# Mutational analysis of a helical minibinder against a Bacteroidota lipoprotein

A loop phenylalanine is the most distinctive residue of this site on the target, a Bacteroidota lipoprotein. Around it lie acidic side chains and short stretches of strand.

Target sequence: MNNINKTIMFFLSFVLFSCNENLSLNEKDVIKYDYLKPFLISNKTDFEGKHNIDTEDFEFSYEVVNTKRVLNEIDEKAKRESWHKRNLNTNTISYSKEIEIFKSELSLVVVNIKILENDNRIYFEIK

Starting minibinder: MEELIRKARKILKELKKLFKKVKKAYKKGDKKLGKKYFKENRKIFKRYRKVKKAYDESGESGNEEFEDLAFEIRIMHTKINRLLAELFE

Modelled complex:
């Protein structure tokens, strides 16, 4: 292997090792998790998502016209799907539910919603 | 209470190690290892449920360290099952 090939191989290895912590997600990547449907409203723009494959954490956010109206819509849908709501603080609402993610094994899923004053963007953290 | 916290710490450590193994199986597409690790996850979580039951029966609810460990255990159990679901998808 010449010096150019060694450099390319090292560079590829470094890229693969270093770049796997956070991947950009689009809406299609999130919608495959059927249990997240209450949190993915139809009238949204500028969807942004991140997936940390190493920790299996993911986040997404999107813009809406009326934050209060959308938060109420989310709350209605989440309650209809039996999510348990908890206000963690003034700026954070937490929804939790036991979900059959794999093979009859109930697993706790937590969706944290962050609310920022003077912002038309809603932020979601999926645990 | 110290014994329950010690047991919860051990369970969390085991789940973190299992999560690393599940990530490797996922990257290789190794469904045989995935099936093995699913059984391990359930077995470890069954131990957690026994520890949680003892905690609930102790009358010492509201212990912050135990509550934090219990939350981390439940989240790690979820992350393992989410990766396994993707492996068998």
């Amino acid at each position: 292997m010449n010096n150019i090939n060694k450099t390319i191989m090292f560079f590829l290895s470094f890229v693969l090792f270093s770049c796997n912590e956070n991947l950009s997600l689009n809406e299609k990547d999130v919608i495959k998790y059927d249990y997240l449907k209450p949190f993915l409203i139809s009238n949204k723009t500028d969807f942004e998502g991140k997936h940390n494959i190493d920790t299996e954490d993911f986040e997404f956010s999107y813009e809406v016209v009326n934050t209060k109206r959308v938060l109420n819509e989310i709350d209605e849908k989440a309650k209809r799907e039996s999510w348990h709501k908890r206000n963690l603080n003034t700026n954070t609402i937490s929804y939790s539910k036991e979900i059959e993610i794999f093979k009859s094994e109930l697993s706790l899923v937590v969706v944290n919603i962050k609310i920022l004053e003077n912002d038309n963007r809603i932020y979601f953290e999926i645990k | 209470m110290e014994e329950l916290i010690r047991k919860a710490r051990k369970i969390l450590k085991e789940l973190k190690k299992l999560f690393k193994k599940v990530k490797k199986a996922y990257k290789k597409g190794d469904k045989k290892l995935g099936k093995k690790y699913f059984k391990e996850n359930r077995k470890i979580f069954k131990r957690y449920r026994k520890v949680k039951k003892a905690y609930d029966e102790s009358g010492e609810s509201g212990n912050e360290e135990f509550e934090d460990l219990a939350f981390e255990i439940r989240i790690m159990h979820t992350k393992i099952n989410r990766l396994l679901a993707e492996l068998f998808e």

The 89-residue binder meets the target mainly through its third helix. All structures and effects on binding described here come from a prediction model, not from laboratory experiments. Each design is compared with the parent sequence, the best one found up to that point.

## Helix 3 and the acidic residues opposite it

The first design is F19H/R42L/R82N. In the parent sequence, binder Phe19 rests on target Asp54, Thr55 and Glu56, and binder Arg42 forms a salt bridge with target Glu105. Binder Arg82 lies against target Phe58 and hydrogen-bonds to the backbone of Glu56 and Lys127. The result is a large predicted loss. His19 hydrogen-bonds to target Glu56, Leu42 only grazes Glu105, and Asn82 contacts Ile101. Removing two arginines from an acidic surface is a plausible cause, although no mutation is isolated.

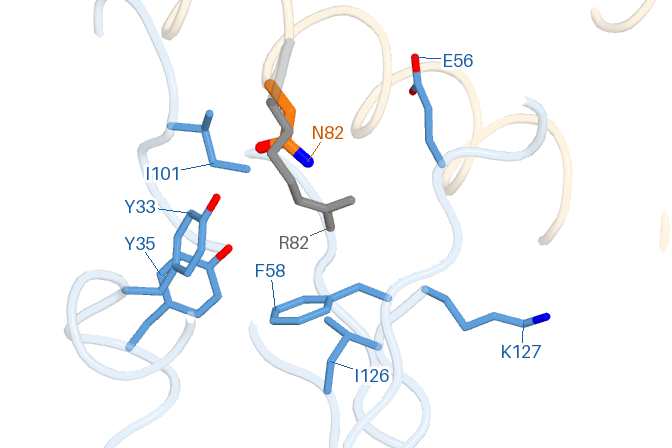
R82N near target Glu56, Phe58, Ile101 and Lys127, with the old side chain in gray, the new one in orange and target residues in blue. Only one of the repeated predictions is pictured each time, with dashes for its possible hydrogen bonds; the text goes by what most predictions agree on, which may be fewer bonds.

R74K/N81D/L83D replaces binder Arg74, which pairs with target Glu98 and touches Leu108, Asn81, which hydrogen-bonds to target Ser107, and Leu83, which brushes target Glu56. Predicted binding is sharply reduced. The model cannot place this binder reliably, so its contacts are uncertain. The added aspartates may be repelled by target Glu105 and Glu56.

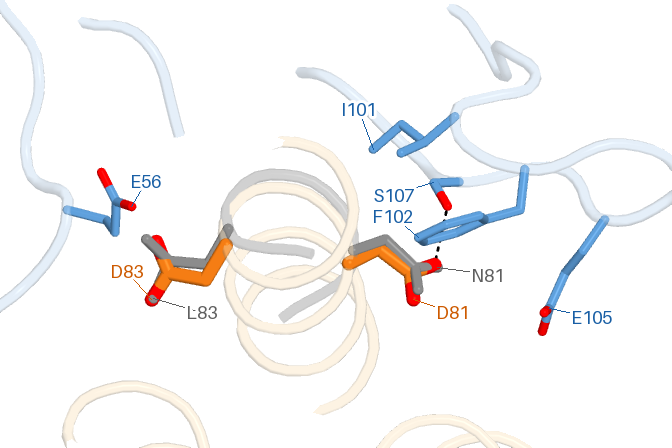
N81D and L83D with target Glu56, Phe102, Glu105 and Ser107.

E86R changes a binder glutamate that hydrogen-bonds to target Tyr33 and sits close to the like-charged Glu56. The mutation is predicted to boost binding. Arg86 forms a salt bridge with target Glu56 and a hydrogen bond to His51, so the gain probably comes from turning repulsion into attraction. This design becomes the parent sequence.

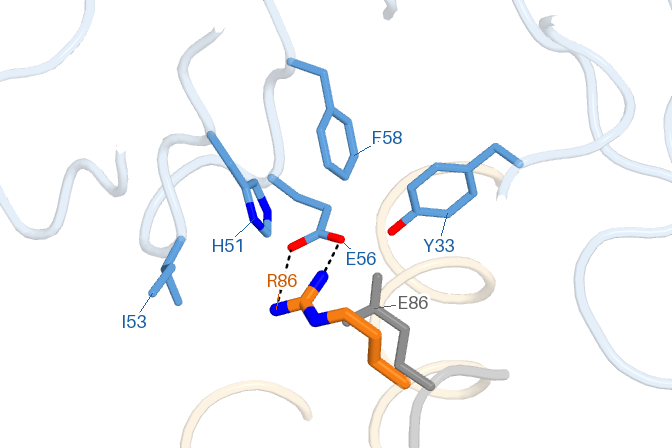
E86R among target Tyr33, His51 and Glu56.

In R74D/R82Q/E89V, the binder gives up Arg74, the partner of target Glu98, Arg82, with its bonds to the target backbone, and Glu89, which skims target Lys32. The design scores below the parent sequence. Asp74 still touches target Leu108 and Gln82 touches Glu56 and Ile101, while Val89 has no lasting contact. The missing salt bridge and backbone hydrogen bonds are both likely contributors.

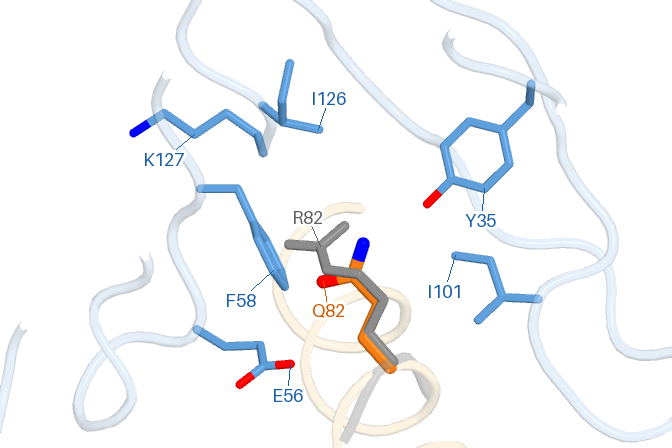
R82Q with target Glu56, Phe58, Ile101 and Lys127.

R86Y substitutes the binder arginine that links to target His51 and Glu56. Predicted binding is reduced. Tyr86 leans on target His51 but cannot form a salt bridge, and binder Arg82 loses contact with target Phe58. In this background, the charge pair appears more useful than an aromatic contact.

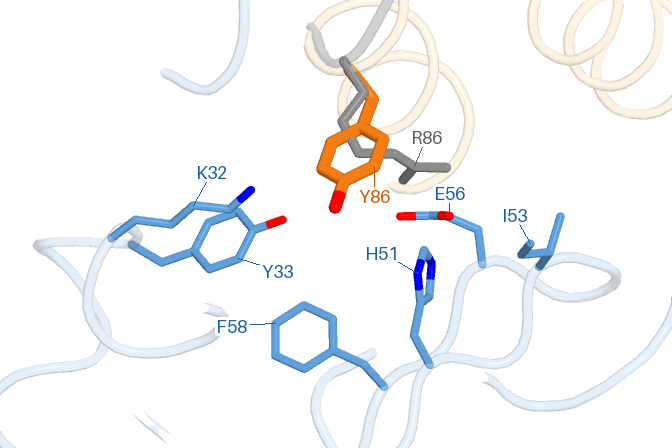
R86Y beside target Tyr33, His51 and Glu56.

K23N/R42H/L83Y alters binder Lys23, which has a salt bridge and a backbone hydrogen bond with target Asp54, Arg42, which pairs with target Glu105, and Leu83, which rests on target Glu56. By the model, this design is less likely to bind. Asn23 and Tyr83 hydrogen-bond to the backbone of target Ile53, His42 bonds to Glu105, and binder Lys27 takes up a salt bridge with Asp54. These contacts may not repay the original charge pairs, or the hydrogen bond that binder Arg82 loses to the Glu56 backbone.

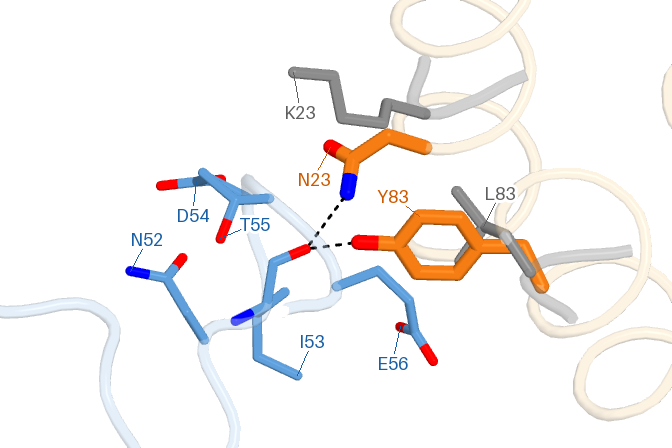
L83Y and K23N along target Ile53, Asp54 and Glu56.

## The strand surface and the Phe102 loop

F71R/L83I/R86A removes binder Phe71 from target Leu108 and Val110, Leu83 from Glu56, and Arg86 from His51 and Glu56. Binding is predicted to diminish greatly. Ile83 keeps the contact with target Glu56, but neither Arg71 nor Ala86 engages the target consistently. Losing a nonpolar contact and a salt bridge together could explain the size of the effect.

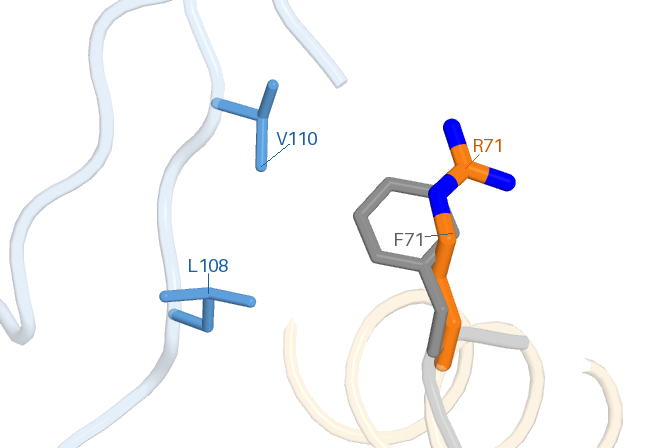
F71R opposite target Leu108 and Val110.

F71S changes only the binder ring that covers target Leu108 and Val110. The outcome is a predicted loss. Ser71 makes no persistent contact, which suggests that a small polar side chain leaves this hydrophobic patch uncovered.

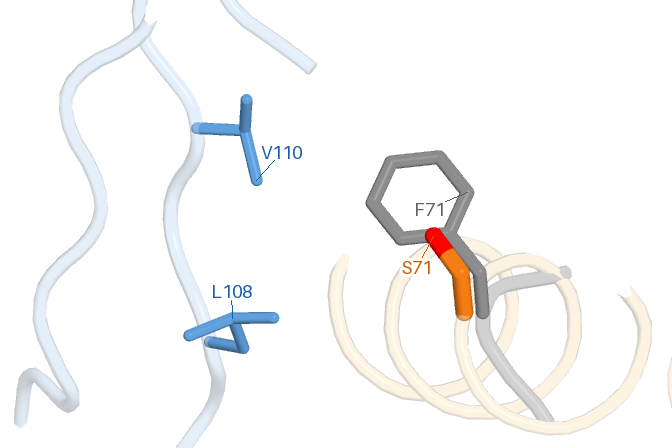
F71S opposite target Leu108 and Val110.

K23V/F45I/H77F replaces binder Lys23, paired with target Asp54, Phe45, at the fringe of target Glu105, and His77, which hydrogen-bonds to Glu105 and touches Ser107. It scores below the parent sequence. Val23 and Ile45 make only glancing contacts, and Phe77 lies against target Leu106. Binder Tyr26 and Lys27 reach target Ile53, and Lys27 pairs with Asp54, but binder Phe38 and Arg42 no longer pack against Glu105. Nonpolar replacements probably serve these acidic residues poorly.

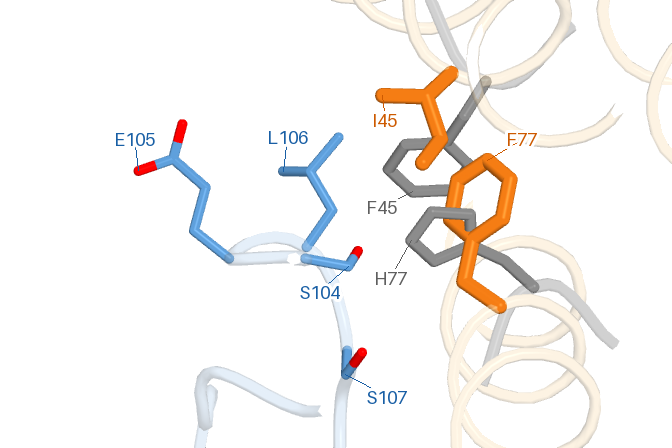
H77F and F45I near target Glu105, Leu106 and Ser107.

F38R/F71Y/A85K involves binder Phe38, which lies on target Phe102, Lys103 and Glu105, Phe71, on Leu108 and Val110, and Ala85, on Phe102. Predicted binding is improved, and the design becomes the parent sequence. Arg38 keeps contact with target Phe102 and adds a salt bridge to Glu105. Lys85 lies along target Ile101 and Phe102 and hydrogen-bonds to the Ile101 backbone, while Tyr71 only brushes Val110 and Lys127. Binder Asn81 also gains contacts with target Ile101, Phe102 and Glu105. Long basic side chains may suit this loop because their stems cover nonpolar surface while their tips make polar bonds, though the gain cannot be assigned to one mutation.

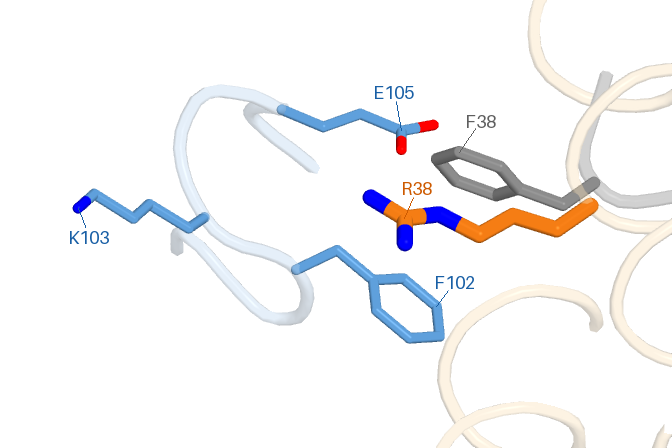
F38R with target Phe102, Lys103 and Glu105.

## The periphery of the interface

E2D shortens a residue at the start of binder helix 1 that has no regular contact with the target. Predicted binding is unchanged. Asp2 keeps the charge and likewise stays out of the interface.

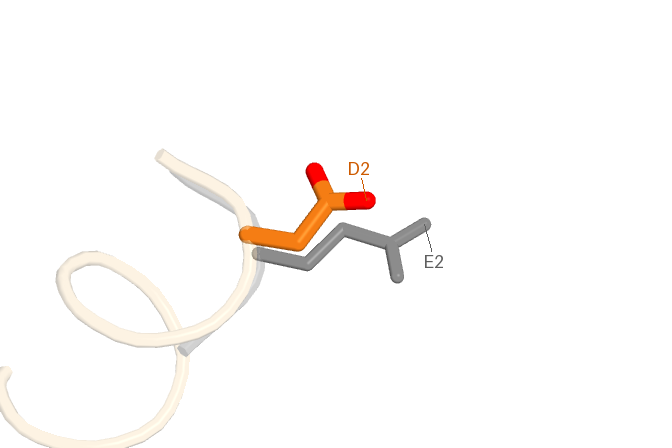
E2D, with no target residue near enough to be shown.

L4R puts a charge in place of a helix 1 leucine that also lies off the interface. The design scores about level with the parent sequence. Arg4 finds no target partner, and binder Asn81 loses its contact with target Ile101 at no evident cost.

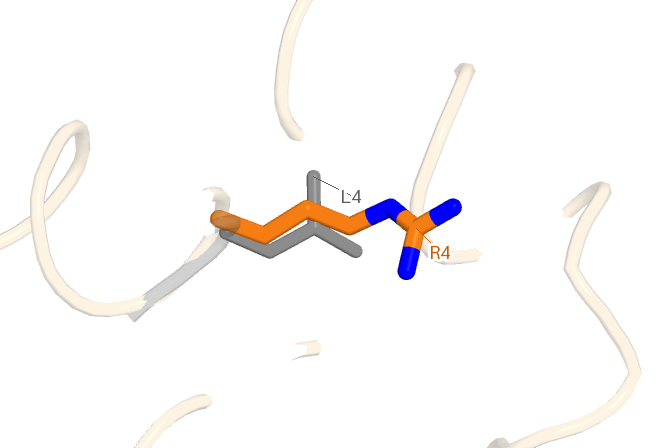
L4R, with no target residue in range.

Y71E replaces the binder tyrosine that lightly touches target Val110 and Lys127. The mutation is predicted to diminish binding. Glu71 forms no stable contact, even with target Lys127, and binder Ile75 loses its hold on Val110, although binder Lys23 regains a salt bridge with target Asp54. As with serine, the result suggests that this position benefits from an aromatic ring, even a loosely placed one.

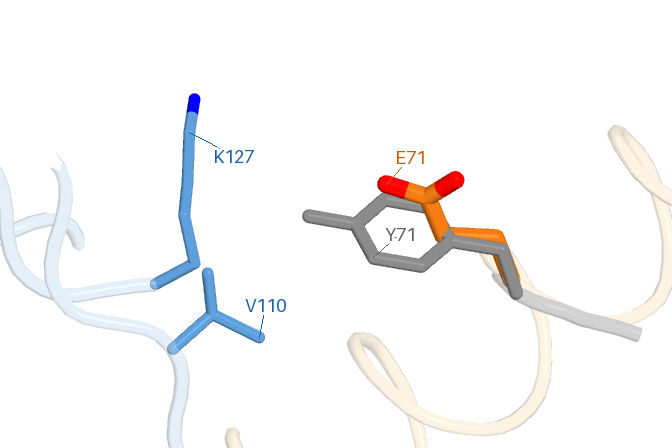
Y71E near target Val110 and Lys127.

L69V trims a leucine in binder helix 3 that does not engage the target. There is no appreciable predicted change. Val69 also stays clear of the target, which probably explains the tolerance.

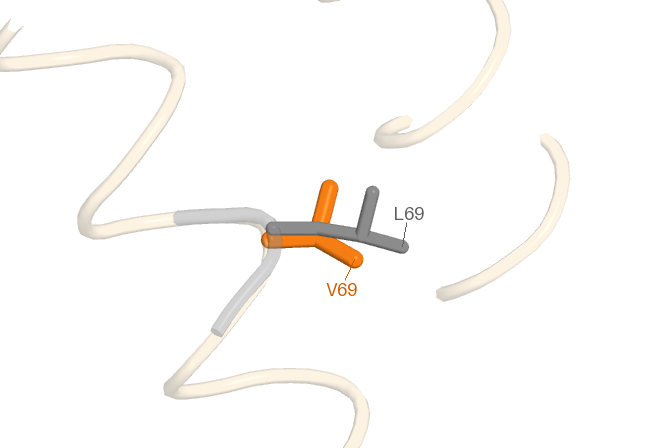
L69V, with no target residue close by.

## The C-terminal turns of helix 3

N81P replaces the binder asparagine that touches target Ile101 and Phe102 and hydrogen-bonds to Glu105 and Ser107. The model finds this design far less likely to bind. Pro81 keeps the nonpolar contacts but neither hydrogen bond, and binder His77 also loses its bond to target Glu105, although binder Arg42 gains a salt bridge there. Proline lacks a backbone amide hydrogen and may additionally distort the helix.

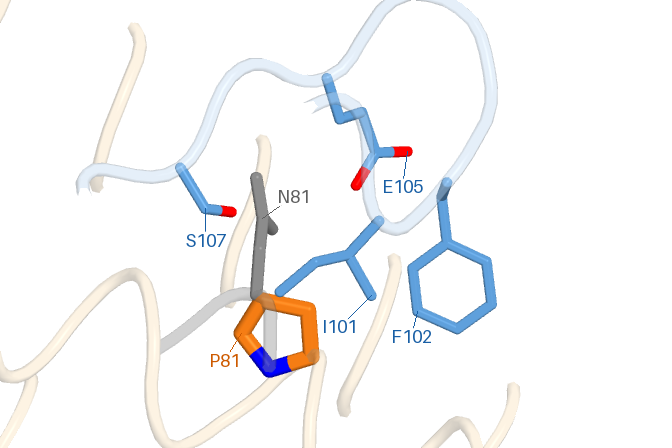
N81P among target Ile101, Phe102, Glu105 and Ser107.

R82A truncates the binder arginine that now rests on target Tyr33, pairs with Glu56 and hydrogen-bonds to the backbone of Glu56 and Lys127. A predicted loss follows. Ala82 merely touches target Glu56. This isolates position 82 and, in line with the designs carrying asparagine or glutamine there, suggests that arginine's reach and charged tip matter.

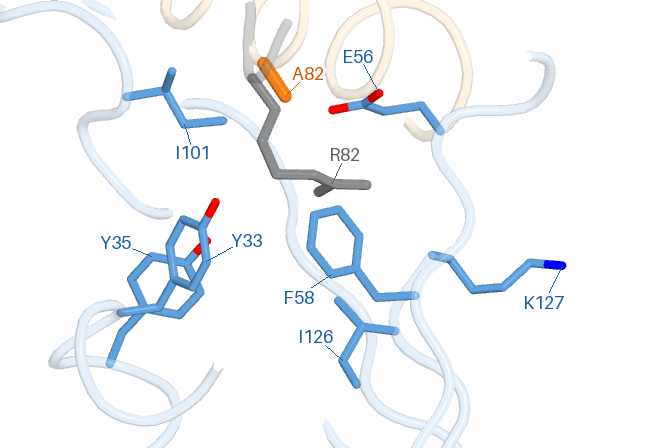
R82A with target Tyr33, Glu56, Phe58 and Lys127.

R42E/L83F/K85L changes binder Arg42, which lies against target Glu105, Leu83, which grazes Glu56, and Lys85, which covers Ile101 and Phe102 and bonds to the Ile101 backbone. Predicted binding is reduced. Glu42 brings a like charge close to target Glu105, and Leu85 keeps the packing without the hydrogen bond. These changes probably outweigh the contacts of Phe83 with target Ile53 and Glu56 and those that binder Arg86 regains with His51.

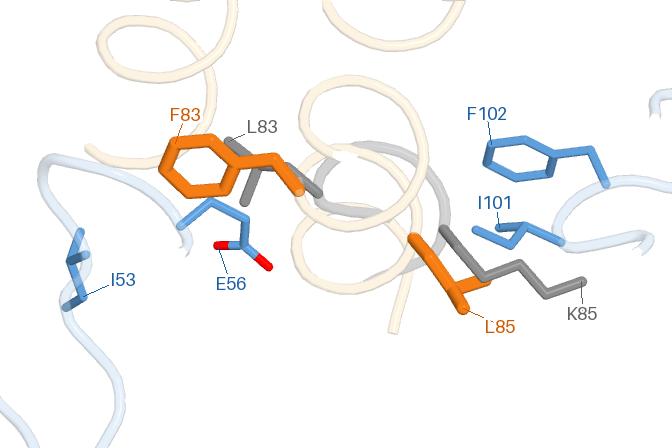
K85L and L83F with target Ile53, Glu56, Ile101 and Phe102.

R86Y is applied again, in a parent sequence where the only contact of binder Arg86 is its salt bridge with target Glu56. This time predicted binding is essentially unchanged. Tyr86 just reaches target Tyr33. The arginine may matter less now that it lacks the His51 bond and binder Arg82 also pairs with Glu56, but the contacts do not settle this.

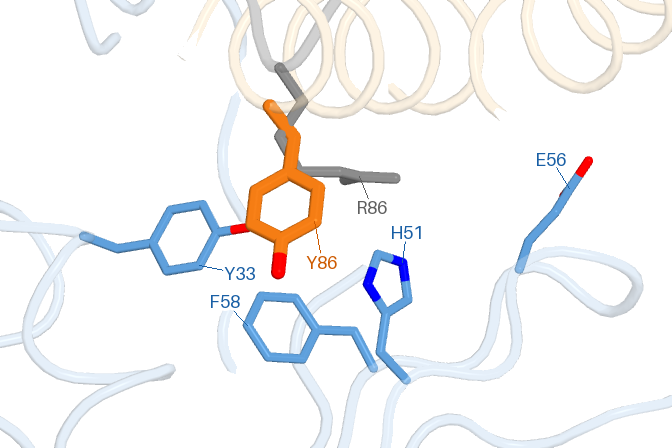
R86Y near target Tyr33, His51, Glu56 and Phe58.

## The complete interface

The best design carries F38R/F71Y/A85K/E86R. It shows a large predicted gain over the starting binder, and its interface is modelled with confidence.

Final sequence: MEELIRKARKILKELKKLFKKVKKAYKKGDKKLGKKYRKENRKIFKRYRKVKKAYDESGESGNEEFEDLAYEIRIMHTKINRLLKRLFE

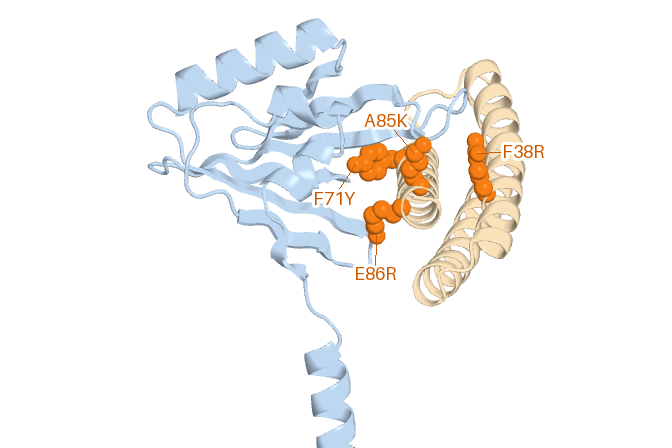
The final complex, with the target in pale blue, the binder in pale orange and the side chains that differ from the start as orange spheres.

The predictions favor a helix that presents long basic side chains to the target's acidic residues. Binder Arg82 anchors to target Glu56 and the nearby backbone, while Arg38 pairs with target Glu105, Arg74 with Glu98, and Lys79 with Asp57. Arginine also suits binder position 86, though tyrosine matches it in the final background. Binder His77 and Asn81 supply hydrogen bonds around target Glu105 and Ser107, and Thr78 bonds to the Leu108 backbone.

Nonpolar cover is favored too. Binder Leu84, Phe88 and the stems of Arg38 and Lys85 surround target Phe102, while Ile75 and an aromatic residue at 71 face target Val110. On helix 1, Phe19 and Lys23 hold the target segment from Asp54 to Glu56, though neither is tested alone.

The model disfavors acidic residues facing target Glu56 or Glu105, shorter side chains at binder position 82, serine or glutamate at 71, and proline at 81. The mutations tried at binder positions 2, 4 and 69, away from the interface, make little predicted difference.